# Fitting a minibinder to a bacterial response regulator

The binder covers a surface of helices and loops on its target, a bacterial response regulator. Phenylalanines fill the middle of this patch, with a tryptophan at one end and charged side chains around the rim. The 94-residue minibinder meets it with helices 2 and 3.

Target sequence: MAYLLIVDDDEDFASAAAMTLRASGHEVDVLLETTDALRRMKARTPDLAILDVMFPESSSAGFDLAREIRGAGGPVAKVPILMLTAVNQKFPFGFAASDIDDHWMPVQDFLEKPVDIAVLCRRVEDLLAKAA

Starting binder: GLKKLRRRFDEAIERGEEEEKKIEKKAKKAKTLVEKQDVVLRMIGALHVLQLGMLQVIEEIEDEEFLEKLEEEYDETVEEAKNYFKRIIKKMKQ

Every structure and change in binding described here is computed, not measured. Each mutant is made from the current lead, the best design so far, and mutations always refer to the binder.

## Along helix 2 and its flanks

Q: What does L52→F, in helix 2, do?

A: Predicted binding is essentially unchanged. The ring keeps leucine's contact with target M54 and also reaches A86, to no evident benefit. The starting design remains the current lead.

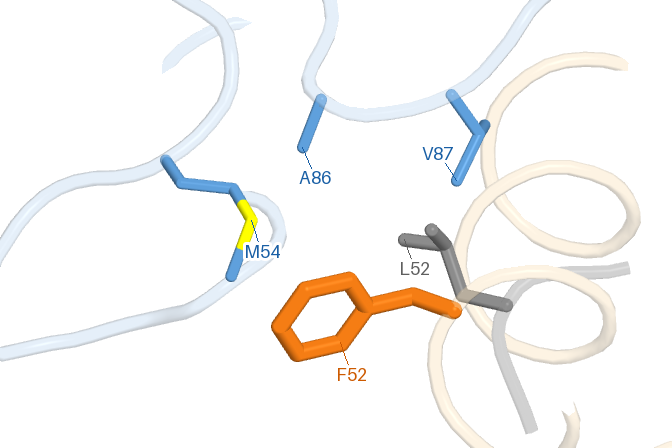
L52→F, with the old side chain gray, the new one orange and target M54, A86 and V87 blue. In every panel, a dashed line is a polar contact in that particular model; the text follows the consensus of the predictions, so the two can differ.

Q: How does D38→E/L41→P, earlier in that helix, fare?

A: Predicted affinity decreases sharply, and the pair is dropped. Binder D38 normally forms a salt bridge with target R67, while L41 lies against target A66, R67 and P106. The mutant cannot be placed reliably. Proline probably disrupts the helix, though its effect is not isolated.

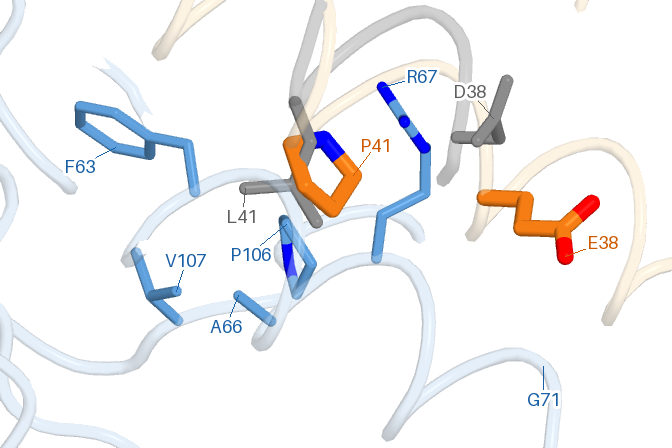
D38→E/L41→P beside target A66, R67 and P106.

Q: What follows from L47→I/E71→M, in helices 2 and 3?

A: Predicted binding stays about level, so neither is kept. Isoleucine retains target F95 but loses G94. Methionine still meets target F91 but gives up the salt bridge to K90, suggesting that this charge pair is dispensable.

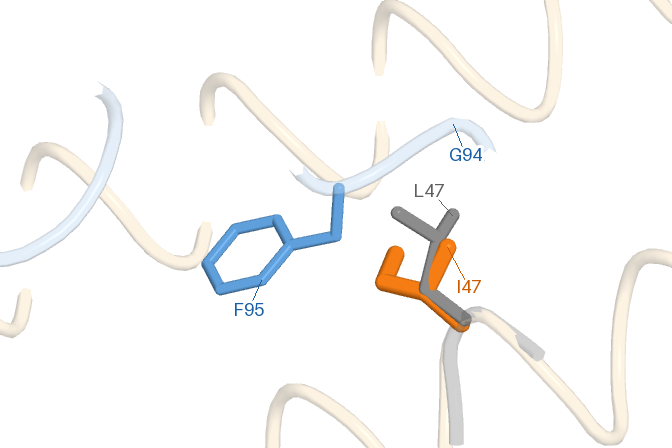
L47→I near target G94 and F95.

Q: Does K93→G, at the end of helix 3, matter?

A: Predicted affinity hardly moves, and K93 stays. Glycine loses the salt bridge to target D101 and only grazes W104, where lysine had packed. Contacts so near a chain end may be too mobile to contribute much.

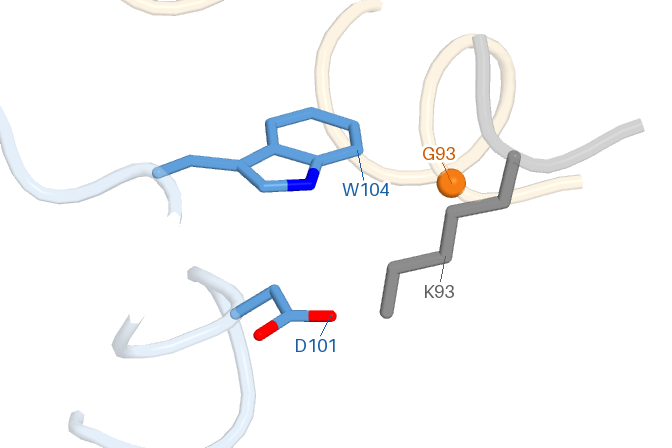
K93→G near target D101 and W104.

Q: What happens with L41→W, in helix 2?

A: Predicted binding is reduced, so leucine remains. Its site against target A66, R67 and P106 may be too tight for tryptophan, but the mutant's placement is too uncertain to confirm this.

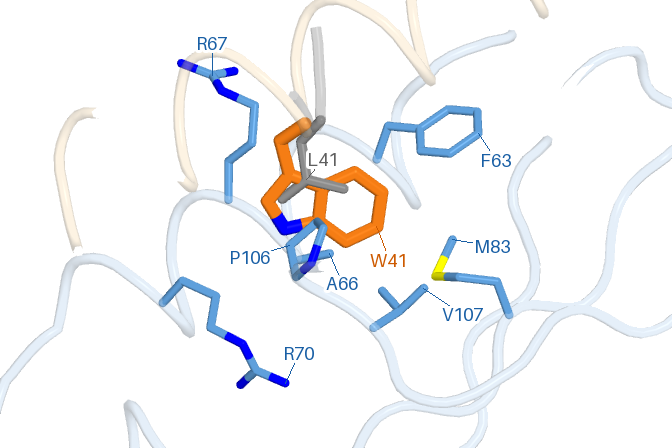
L41→W among target F63, A66, R67 and P106.

## The loops bearing target W104 and F91

Q: How does Q37→E/L55→E, toward opposite ends of helix 2, compare?

A: Predicted binding is much the same, and neither is adopted. Like glutamine, binder E37 rests against target W104 and P106. Binder E55 loses leucine's contact with target F91 and merely brushes V87.

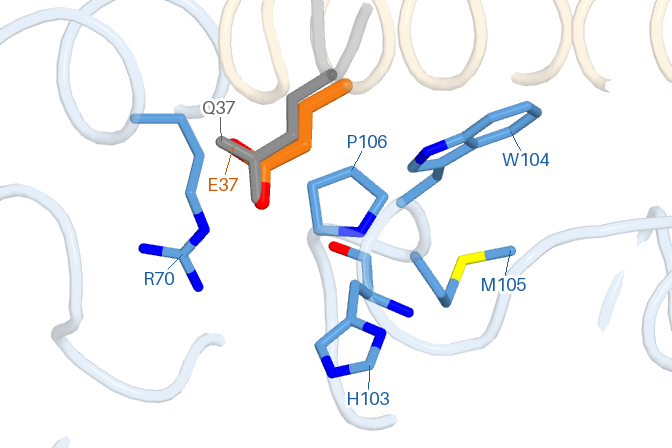
Q37→E beside target R70, W104 and P106.

Q: What is the effect of Y74→M, in helix 3?

A: Predicted affinity holds roughly steady, leaving Y74 in place. Tyrosine leans on target F91, whereas methionine finds no lasting partner. Elsewhere, binder I89 gains contact with target F95, which may compensate.

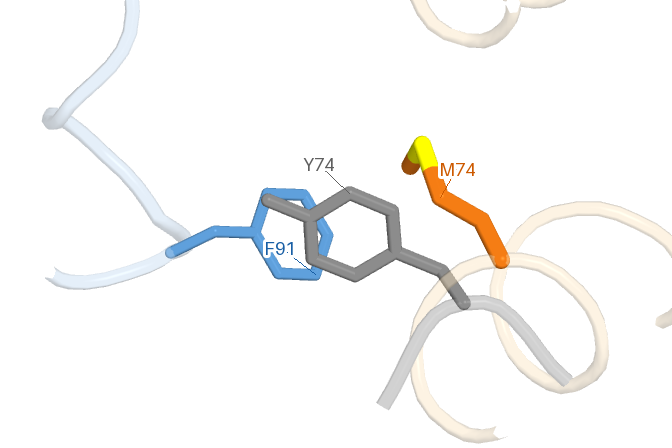
Y74→M near target F91.

Q: And L55→S, in helix 2?

A: There is little change in predicted binding, and serine is not kept. It still touches target F91, as binder I58 now does too. Leucine's bulk appears unnecessary here.

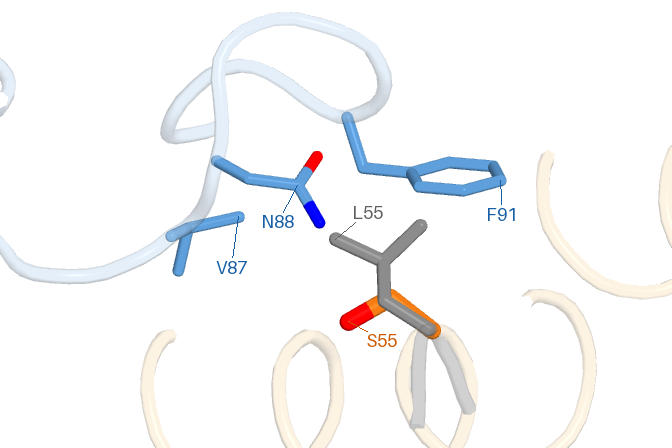
L55→S beside target V87, N88 and F91.

Q: What comes of G45→A/L55→F, both in helix 2?

A: Predicted affinity increases, making this the current lead. Alanine settles against target F63, which glycine scarcely reaches, and may also steady the helix. Phenylalanine keeps leucine's contact with target F91, now ring against ring. Either mutation, or both, could be responsible.

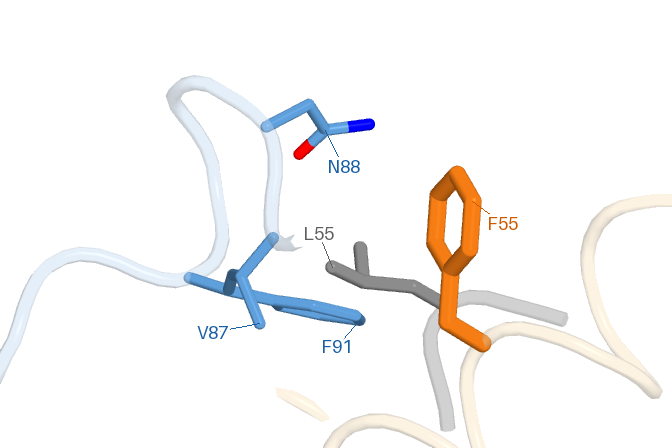
L55→F beside target V87, N88 and F91.

## Target F63 and the surrounding rim

Q: Where does V34→E/A45→S, in helix 2, leave the design?

A: Predicted binding is reduced, and both are discarded. Valine skims target R70 and G71, and glutamate skims only R70. Serine still meets target F63, but its hydroxyl may suit that nonpolar ring less well than alanine's methyl. The two effects cannot be separated.

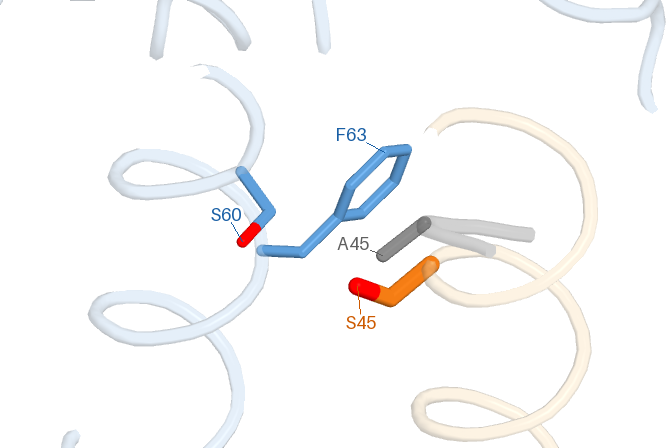
A45→S near target S60 and F63.

Q: What does K36→M, early in helix 2, change?

A: Predicted affinity is about the same, so lysine stays. Both side chains lie against target W104, suggesting that this contact uses lysine's hydrocarbon stem more than its charge.

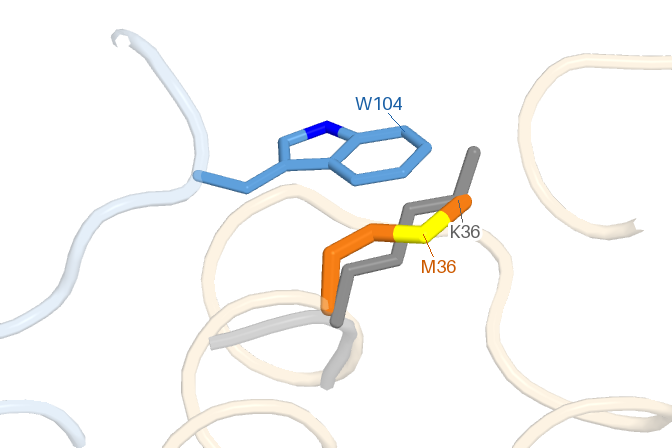
K36→M beside target W104.

Q: How does V49→E/L52→Q, farther along helix 2, turn out?

A: Predicted binding is effectively unchanged, and the current lead stands. Where valine hardly reaches target S59 and S60, glutamate hydrogen-bonds to both, including the S60 backbone. Glutamine preserves the contact with target M54. The new bonds may only repay the cost of stripping water from polar groups.

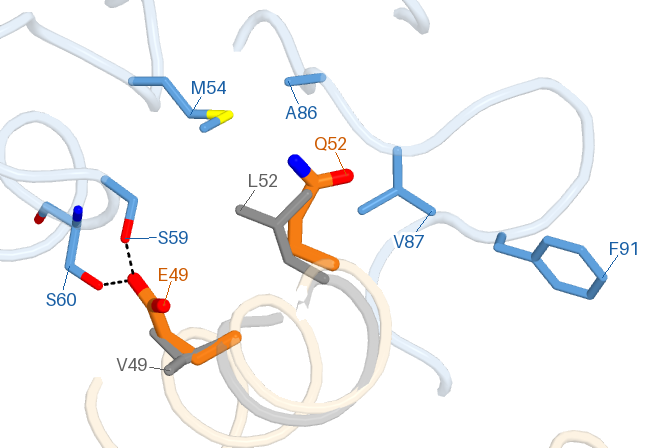
V49→E/L52→Q near target M54, S59 and S60.

Q: What about I44→F, in the middle of helix 2?

A: Predicted binding is improved, and F44 joins the current lead. The ring keeps target F63, F95 and F110, leaves F93, and adds I100, M105 and P106, apparently filling this hydrophobic pocket more fully. Binder Q37 also reaches target R70. Meanwhile, binder L33 loses target H103, and binder M43 and F85 lose target F95.

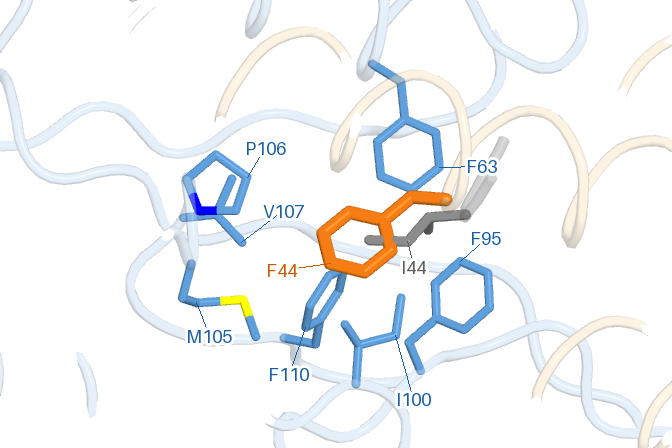
I44→F among target F63, F95, I100, M105, P106 and F110.

## From target R67 to the F93 loop

Q: What results from D38→Y/Q51→Y, both in helix 2?

A: Predicted affinity decreases steeply, and neither is retained. In the current lead, D38 pairs with target R67, while Q51 hydrogen-bonds to the backbone of target P92 and lies against F93. Tyrosines could spoil either interaction, but the mutant yields no dependable bound structure to show how.

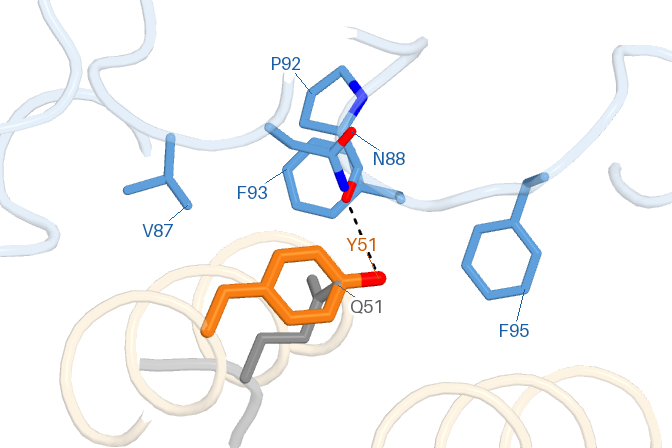
Q51→Y near target N88, P92, F93 and F95.

Q: How does the design respond to A45→L/K86→N, in helices 2 and 3?

A: Predicted binding is greatly reduced, so the pair is set aside. Despite its size, leucine only grazes target S60 and F63, suggesting that it cannot fit where alanine sits. Asparagine trades lysine's packing against target D99 for glancing contact with F95 and D99, and may share the blame. Binder L33 regains target H103.

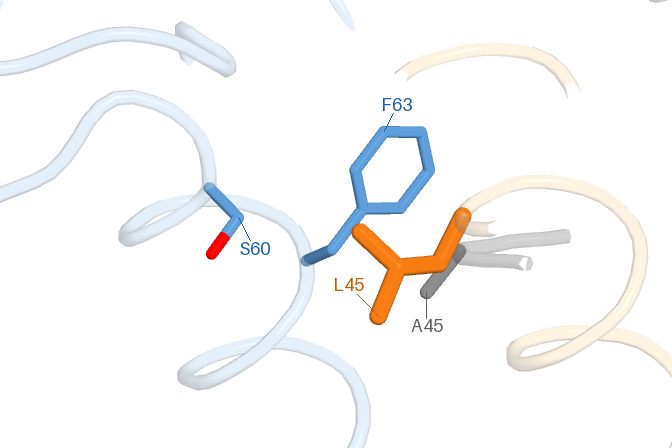
A45→L near target S60 and F63.

Q: What do the adjacent helix 2 mutations L41→V/R42→M do?

A: Predicted affinity decreases markedly, and both are rejected. Valine keeps target R67 and P106 but exchanges A66 for F63. Methionine still touches target R67 and removes a positive charge beside it, although binder K26 now brings another close. Short, branched valine may suit the site and helix poorly, but the contacts do not clearly explain so large a loss.

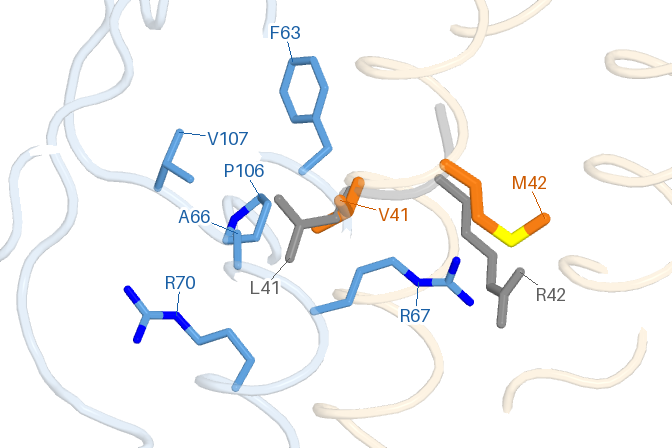
L41→V/R42→M beside target F63, A66, R67 and P106.

Q: What happens with F44→Y/H48→Y, one turn apart in helix 2?

A: Predicted binding is improved, and both are carried forward. Binder Y44 keeps target F63, F95, I100 and F110, releases M105 and P106, and hydrogen-bonds to the A97 backbone. Binder Y48 loses histidine's hydrogen bond to the backbone of target S59, but still lies against V53, M54, S59 and F63 and adds F93.

Elsewhere, binder Q37 gains a hydrogen bond to the backbone of target W104, and binder V40 and L47 reach target D101 and I100, respectively. A satisfied hydroxyl and broader aromatic packing are plausible causes, though neither mutation is tested alone.

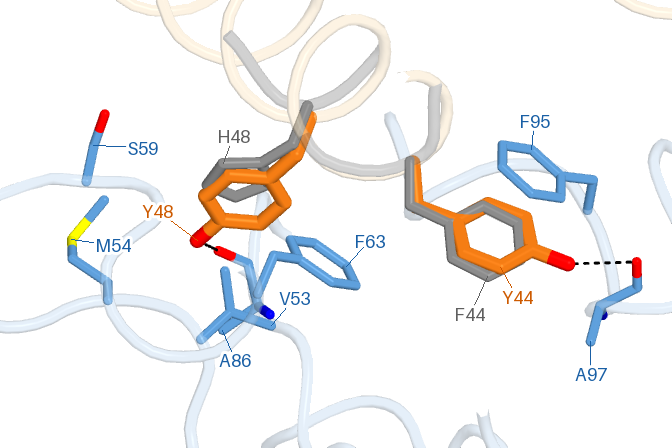
F44→Y/H48→Y among target V53, M54, S59, F63, F95 and A97.

## The whole interface

The best design overall carries I44→Y/G45→A/H48→Y/L55→F. Its predicted binding is greatly improved over the start, and its interface is modelled with confidence.

Final binder: GLKKLRRRFDEAIERGEEEEKKIEKKAKKAKTLVEKQDVVLRMYAALYVLQLGMFQVIEEIEDEEFLEKLEEEYDETVEEAKNYFKRIIKKMKQ

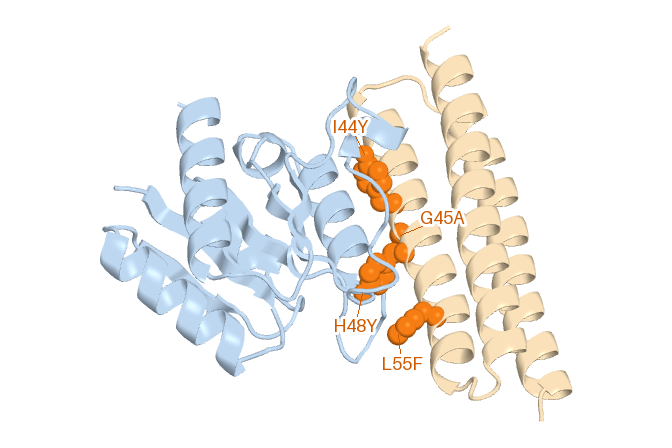
The final complex, with the target pale blue, the binder pale orange and side chains that differ from the start as orange spheres.

The predictions favor an interface carried by binder helix 2. The clearest preference is an aromatic side chain at position 44, among target F63, F95, I100 and F110. Tyrosine there does best in combination with tyrosine at 48. Alanine at 45, facing target F63, is favored together with phenylalanine at 55, facing target F91.

They also favor keeping binder L41 against target A66, R67 and P106, since every mutant replacing it loses predicted affinity. Binder D38, paired with target R67, and Q51, which ends up bonded to the backbone of target F93, look worth preserving, though that evidence comes only from double mutants.

The choices to avoid are proline, tryptophan or valine at binder position 41 and serine or leucine at 45, with only tryptophan tested alone. Binder positions 36, 52, 71, 74 and 93 tolerate the replacements tried, and extra hydrogen bonds to target S59 and S60 bring no evident gain. Overall, the predictions reward side chains sized to fit the target's hydrophobic middle.